# Nanobody variants against a DUF411 domain protein

The target is a DUF411 domain-containing protein from Gammaproteobacteria. Its site spans helices, strands and loops, and the binder is a 121-residue nanobody.

Target sequence: MSTPIRTLAALALTTALAFHPALAEQLDRLVVHKSPTCGCCGKWIDHMEANGFAVTPIDVADLGRIKREHDIWPAYRSCHTAVGEQTGYIFEGHVPARIVARFLADPPADAKGLSVPAMPVGSPGMEVGDKFMPYEVLLLQKDGGSRVYARIDSPDDQY

Starting nanobody: EVQLVESGGGVVQPGGSLRLSCAASGFTVRYYPMYWYRQAAGIERELIASIFFSGSTYYVKSVKGRFTISRDNSENTMYLQMNSLRAEDTGLYYCATIIFDEELGGPVDHWGQGTLVTVSS

Computed backbone of the complex, before any changes:
């Protein structure tokens, strides 16, 4: 985060004002921790980038360590862990970009992030034909608990 | 080690009822989404019911109103109550879950062996 980021931060402020209106600067950069071989993680990253998020992927050997460091209970875990570079919010798993954006626009005071546990078929990056597994998006609470943030019953609910 | 063991399948007449059980070990059912799948002969497994972390449920249209998924956290067991059974409900019924495996570095599907339900006159 030294010379290129300071230069990009100065140029990004100038460039974002010149080429990318305030909307592009509103979206936090996501640092995505994943295994090197996770194909669905890559597809989720594509989904996020297509929806205006900047992503920095990081391949890690011990993904479980990353999840433990962020106090992500085993039941909330998925194939990747995204961390907002500026905000520190956690996005665990295949959270739809629209839901991430909604969360960031008005984050609940008790929240540390969101999770889509496991890898529900049909979630963004997990598409298999026209198959779809309904799922819940959980709000991860700072105290280690969780509650339902959104219910996704069909592909259209993700967009 | 995660294990899922289904039981309660059998032969029943149309309009009858069965209750399937899925006994789980190696994880706590309270905290994990769990699923019932059905496989008729020559067809891919299909999701028929889900129970989520919150305890809320989802059913495909063909079973909604007839089947009820539930769990008993004290017995570490998920159930499927099947009422008003029809011939098209015949098939092999599987319970399933997905759990993050730290050694493999990702979520892993876990399936039971299946229990057979036959609806016939």
């Amino acid at each position: 985060m030294s010379t290129p980021i300071r230069t990009l931060a100065a140029l990004a402020l100038t460039t974002a004002l010149a080429f990318h209106p305030a909307l592009a600067e509103q979206l936090d950069r996501l640092v995505v921790h994943k295994s090197p071989t996770c194909g669905c993680c890559g597809k989720w990253i594509d989904h996020m980038e297509a929806n205006g998020f900047a992503v920095t992927p990081i391949d890690v050997a011990d993904l479980g360590r990353i999840k433990r460091e962020h106090d992500i209970w085993p039941a909330y875990r998925s194939c990747h862990t995204a961390v907002g570079e500026q905000t520190g919010y956690i996005f665990e798993g295949h959270v739809p970009a629209r839901i991430v954006a909604r969360f960031l626009a008005d984050p609940p005071a008790d929240a540390k992030g969101l999770s889509v546990p496991a890898m529900p078929v049909g979630s963004p990056g997990m598409e298999v034909g026209d198959k779809f597994m309904p799922y819940e998006v959980l709000l991860l609470q700072k105290d280690g608990g969780s509650r339902v943030y959104a219910r996704i019953d069909s592909p259209d609910d993700q967009y | 080690e995660v294990q899922l063991v289904e039981s309660g399948g059998g032969v029943v007449q149309p309009g009858g009822s069965l209750r399937l059980s899925c006994a789980a070990s190696g994880f706590t059912v309270r905290y994990y989404p769990m699923y019932w799948y059905r496989q008729a002969a020559g067809i891919e497994r299909e999701l028929i019911a889900s129970i989520f972390f919150s305890g809320s449920t989802y059913y495909v249209k063909s079973v909604k109103g007839r089947f009820t998924i539930s769990r008993d956290n004290s017995e570490n067991t998920m159930y499927l109550q099947m009422n008003s059974l029809r011939a098209e409900d015949t098939g092999l019924y599987y319970c399933a879950t997905i759990i993050f495996d730290e050694e493999l570095g990702g979520p892993v599907d876990h399936w039971g062996q299946g229990t057979l339900v036959t609806v016939s006159s």

Every structure and binding effect here is a computed estimate, presumably sensible but never measured. Numbering runs sequentially along each chain, without an antibody scheme. Each mutant carries a change to the template, the best nanobody so far.

## S54->N

Would I regret ordering S54->N? In CDR2, S54 hydrogen-bonds to target E136 through both side chain and backbone. You probably would: predicted binding is far worse. The mutant has no reliable placement, perhaps because the longer amide cannot reproduce serine's geometry.

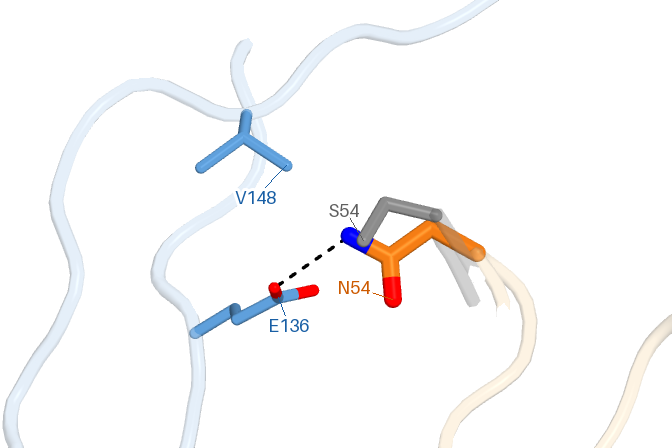
S54->N beside target E136 and V148, with the old side chain gray, the new one orange and target residues blue. Here and below, any dashes link polar atoms that lie close in one sampled model; some don't hold up in repeat predictions, and the text doesn't count them.

## Y32->L

What is the consequence of Y32->L for binding? In CDR1, Y32 rests against target P74 and A75. Predicted binding is greatly reduced, and no trustworthy complex emerges. Leucine may lack the reach and flat face to cover this helical patch.

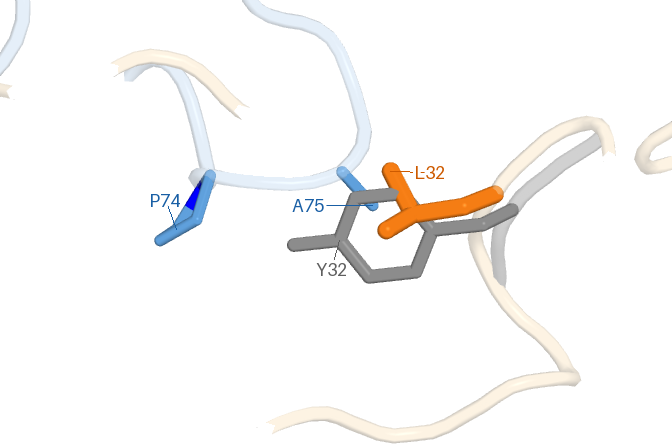
Y32->L beside target P74 and A75.

## Y58->Q

What does Y58->Q do to the strength of the complex? In CDR2, Y58 lies against target P134. The change greatly weakens the modelled complex and leaves its arrangement uncertain. Aromatic rings stack well on proline, which a flexible amide probably cannot imitate.

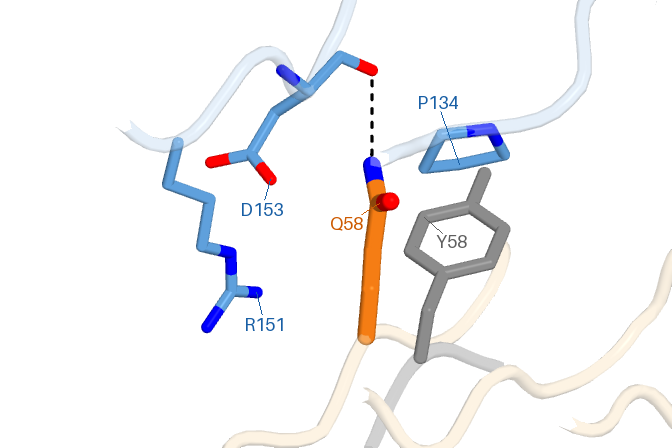
Y58->Q beside target P134, R151 and D153.

## Y31->H

Is binding better after Y31->H, or not? In CDR1, Y31 contacts target W73. Predicted binding is about unchanged, so the template stays. Histidine only grazes target A75, suggesting that the W73 contact contributes little.

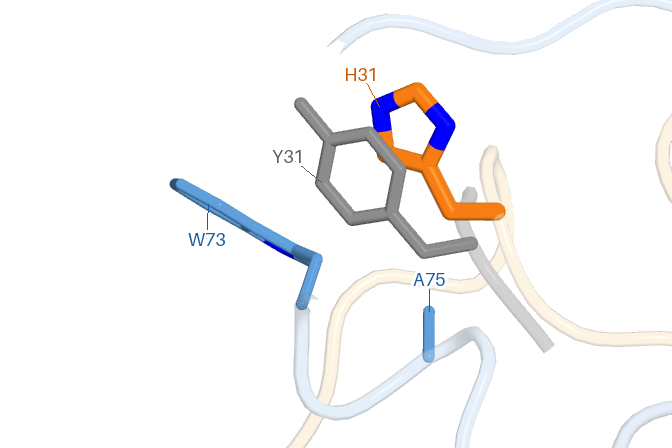
Y31->H beside target W73 and A75.

## F100->V

Does F100->V make a better or a worse binder? In CDR3, F100 nestles among target L63, G64, K67, R77 and S78. The prediction is a far worse binder, with no dependable position on the target. Valine is probably too short to span these residues.

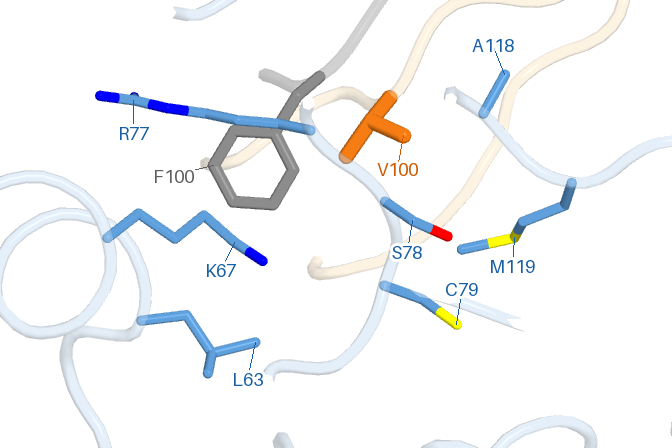
F100->V with target residues including L63, K67, R77 and S78.

## Y58->M

Can Y58->M be regarded as beneficial? It removes the CDR2 ring that covers target P134. No, it is predicted to be highly detrimental, and the binding geometry is unresolved. Since hydrophobic methionine fares as badly as polar glutamine, the ring itself probably matters.

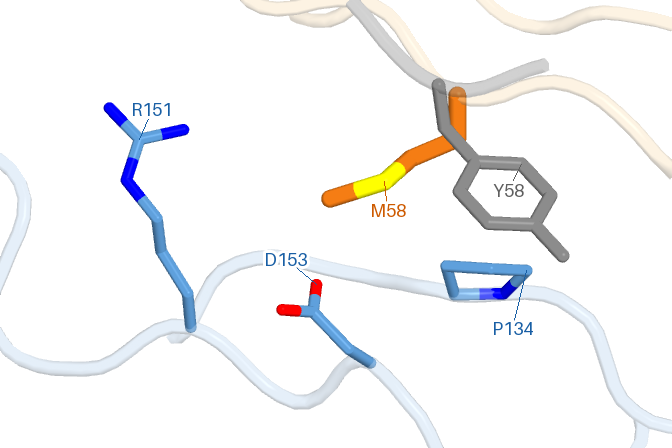
Y58->M beside target P134, R151 and D153.

## S54->T

Is S54->T an order I'd regret? The template's serine hydrogen-bonds to E136 on a target strand. Probably, as computed binding falls sharply. No convincing complex forms even though threonine keeps a hydroxyl, so its extra methyl may crowd the site or distort the loop.

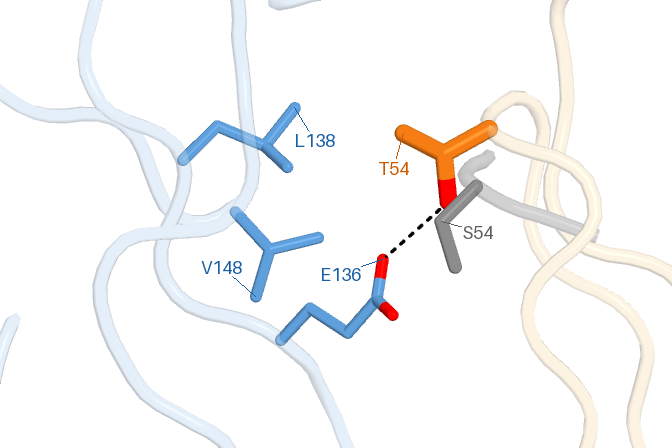
S54->T beside target E136, L138 and V148.

## G105->N

How does G105->N affect binding? In CDR3, G105 only brushes target L63. Predicted binding is greatly enhanced, and this mutant becomes the template. Asparagine hydrogen-bonds to the backbone of target V60, A61 and L63 and leans on L63. Its amide can both donate and accept hydrogen bonds, and probably anchors CDR3 where glycine offers no side chain.

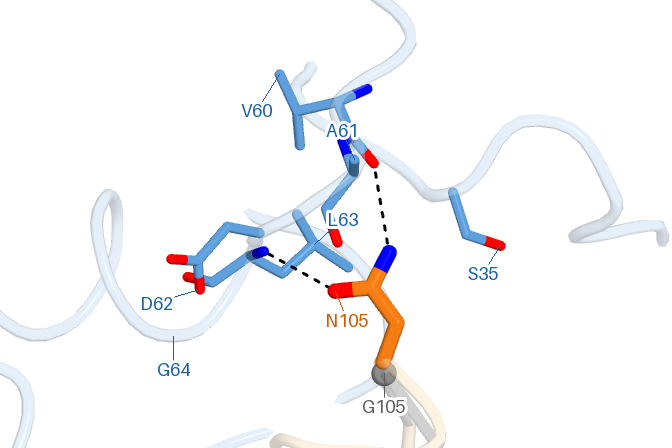
G105->N with target residues including V60, A61, D62 and L63.

## S54->D

What happens to the complex's strength with S54->D? The change replaces the CDR2 hydroxyl bonded to target E136. The modelled complex weakens, and serine stays. Aspartate touches target V148 but puts a negative charge near E136, which likely repels it. Binder F100 trades target L63 and G64 for S78, binder P107 gains target A118, and binder L47 loses target M133.

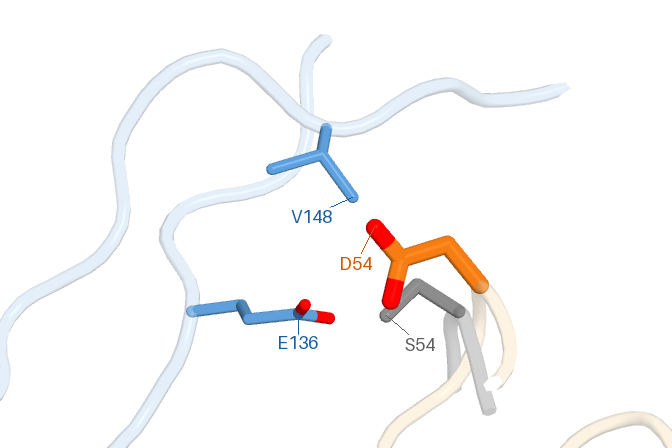
S54->D beside target E136 and V148.

## S54->I

Does binding improve with S54->I, or not? A branched hydrocarbon replaces the serine paired with target E136. It does not: predicted binding is far worse. Isoleucine merely skims target E136, L138, S146 and V148. Binder F52 loses target P134 and R151, and binder F53 shifts from target L138 to W73, suggesting that bulk without a hydroxyl dislodges CDR2.

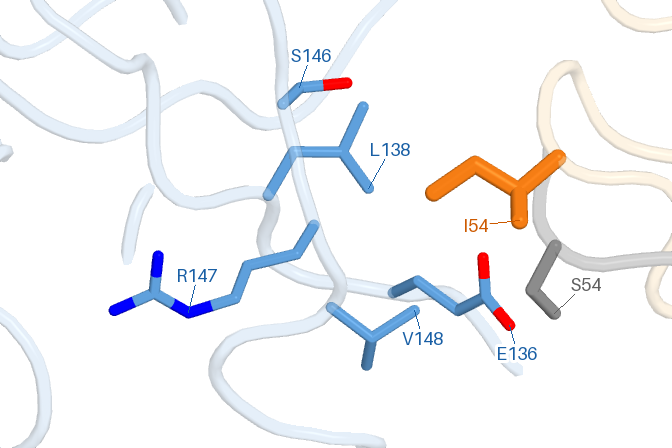
S54->I with target residues including E136, L138, S146 and V148.

## F53->H

Would you judge F53->H a better or a worse binder? In CDR2, F53 sits against target L138. It is a better binder by prediction, and joins G105->N in the template. Histidine keeps L138, reaches target Y76 and hydrogen-bonds to target S146, although binder F100 loses target G64. A ring with polar nitrogens seems to suit this partly hydrophobic, partly polar patch.

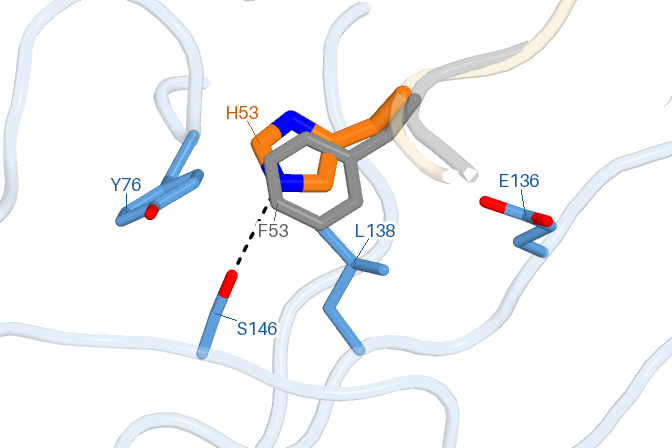
F53->H beside target Y76, E136, L138 and S146.

## P107->M

Does P107->M benefit engagement of the target? In the template's CDR3, P107 contacts target S78, C79 and M119. Yes, it is predicted to be beneficial and is carried forward. Methionine retains those partners and adds target R77 and A118, so its flexible chain probably fills the space better. Elsewhere, binder P33 gains target P117 and binder F100 regains target G64, while binder I98 and N105 ease away from target A118 and L63, respectively.

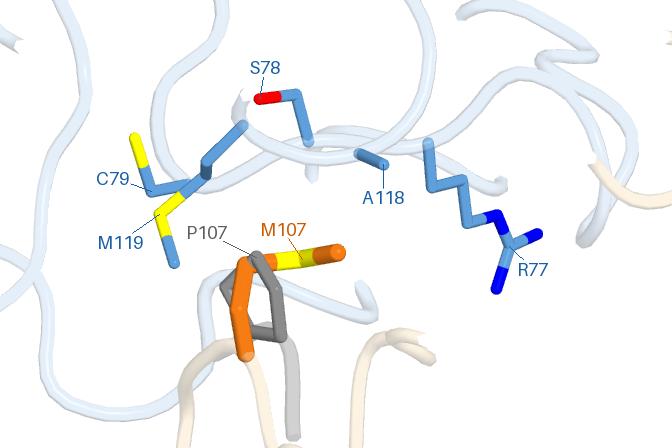
P107->M beside target R77, S78, C79, A118 and M119.

## F100->I

Would I be sorry to have ordered F100->I? Binder F100 now lies against target L63, G64, K67 and R77. Probably: expected binding is far worse, and the mutant cannot be placed with confidence. As with valine, hydrophobicity seems insufficient without the ring's size and shape.

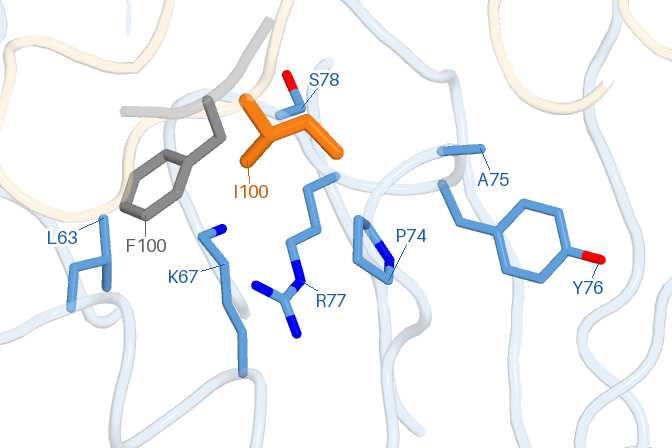
F100->I laid onto the earlier design's pose, with target residues including L63, K67, R77 and S78.

## I98->T

What does I98->T mean for binding? In the template's CDR3, I98 is only in glancing contact with target A118 and M119. Predicted binding is essentially unaltered, and isoleucine stays. Threonine settles against A118, but that contact apparently brings no net gain.

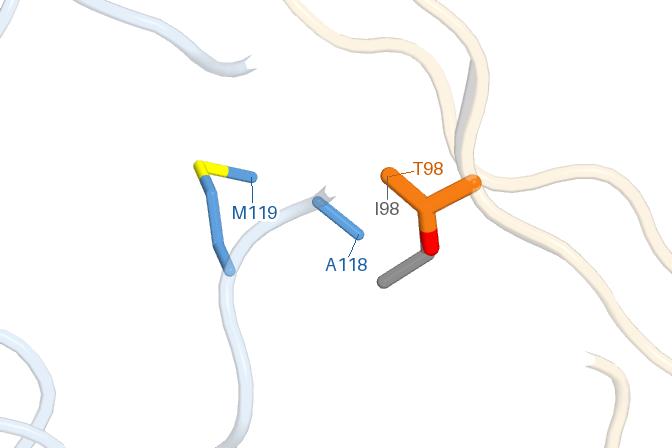
I98->T beside target A118 and M119.

## H53->L

How does the complex's strength respond to H53->L? Binder H53 touches target Y76 and L138 and hydrogen-bonds to S146. The modelled complex is much weaker. Leucine keeps only Y76, and binder S54 loses its backbone bond to target E136. Binder F52 and P33 lose target R151 and P117, respectively, though binder I98 regains target A118. The polar ring likely helps seat the rest of CDR2.

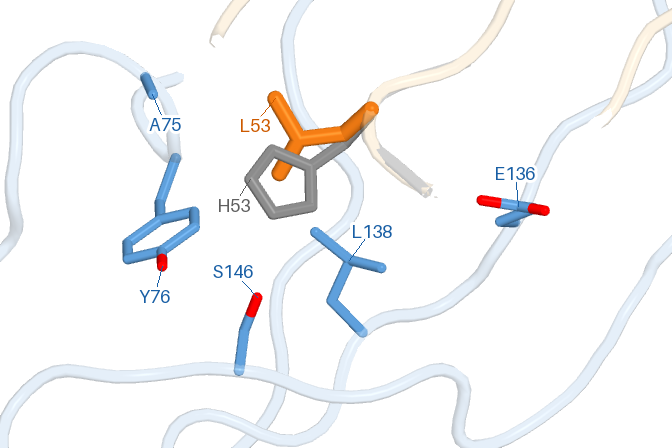
H53->L with target residues including Y76, E136, L138 and S146.

## F100->S

Is binding any better after F100->S? The change removes the ring lying among target L63, G64, K67 and R77. No, it is predicted to be far worse. Serine retains only R77 and probably leaves a gap. Binder P33 loses target P117, and closer contacts of binder I98 with target A118 and binder N105 with target L63 do not compensate.

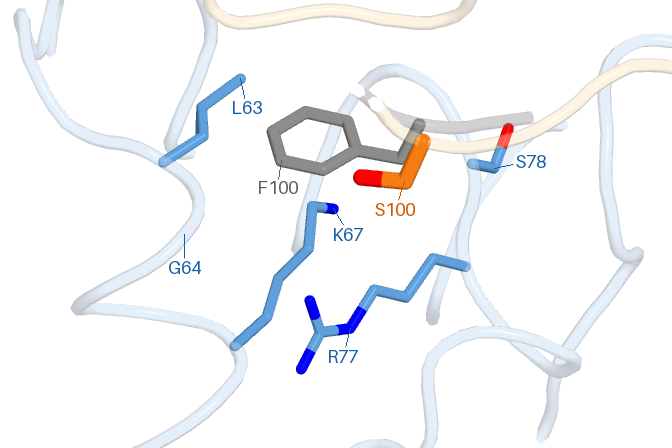
F100->S beside target L63, G64, K67, R77 and S78.

## I98->V

Is the nanobody a better or a worse binder with I98->V? Its I98 just reaches target A118 and M119. Neither: predicted binding stays comparable, and the template is kept. Valine meets A118 as threonine does, suggesting that this position tolerates smaller branched residues.

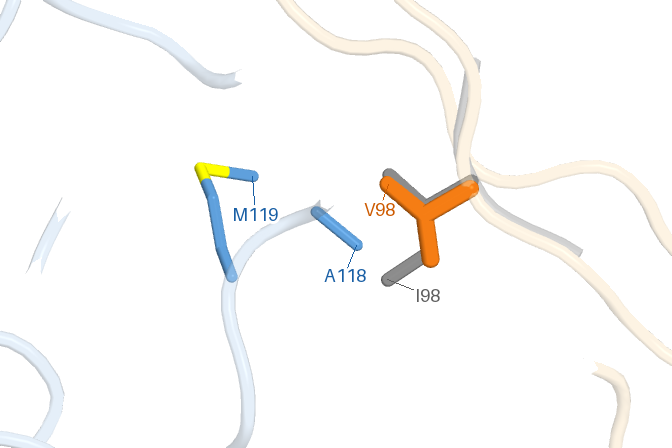
I98->V beside target A118 and M119.

## Y35->W

Can Y35->W be counted as beneficial? In CDR1, Y35 rests on target M133. No, it is computed to be inconsequential, and tyrosine stays. Tryptophan contacts the same methionine, so the larger ring apparently adds little.

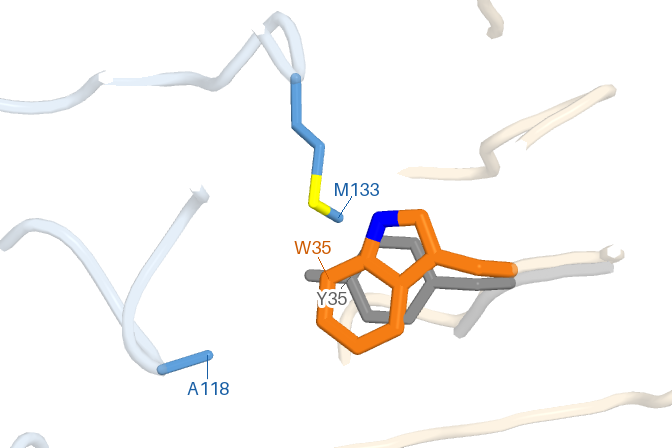
Y35->W beside target A118 and M133.

## F53->H + G105->N + P107->M

Which design ranks highest overall? It is F53->H + G105->N + P107->M, predicted to bind far better than the start and with a confidently modelled interface.

Final nanobody: EVQLVESGGGVVQPGGSLRLSCAASGFTVRYYPMYWYRQAAGIERELIASIFHSGSTYYVKSVKGRFTISRDNSENTMYLQMNSLRAEDTGLYYCATIIFDEELNGMVDHWGQGTLVTVSS

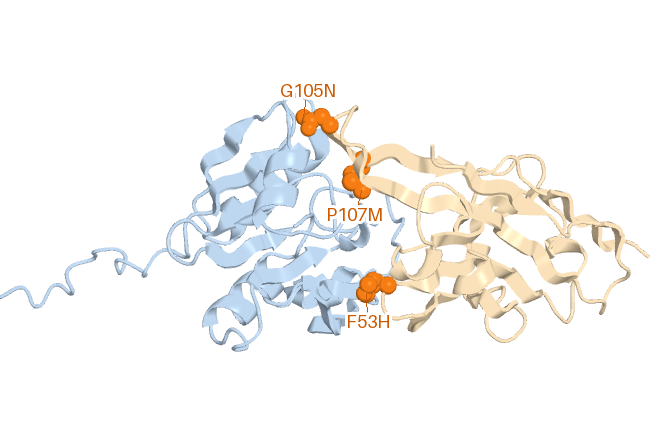
The whole final complex, with the target pale blue, the binder pale orange and side chains that differ from the start as orange spheres.

## What does this target want from a binder?

The predictions favor aromatic rings at three binder positions: Y32 on target P74 and A75, Y58 on target P134, and F100 among target L63, G64, K67 and R77. In CDR2 they favor a small serine at 54 for target E136 and a polar histidine ring at 53 for target Y76, L138 and S146. In CDR3 they favor asparagine at 105 to bond with the target's backbone and methionine at 107 to reach across target R77, S78, C79, A118 and M119.

Other modelled contacts are untested by any change. Binder F52, S56 and T57 engage the target around E136 and R151, and binder L47 touches target M133. Salt bridges link binder E102 to target R68 and R77, and binder E44 to target K131.

The predictions argue against replacing the binder's rings at 32, 53, 58 or 100 with non-aromatic side chains, and against larger, branched or acidic residues at 54. Binder positions 31, 35 and 98 accept the changes tried, with little computed gain or loss.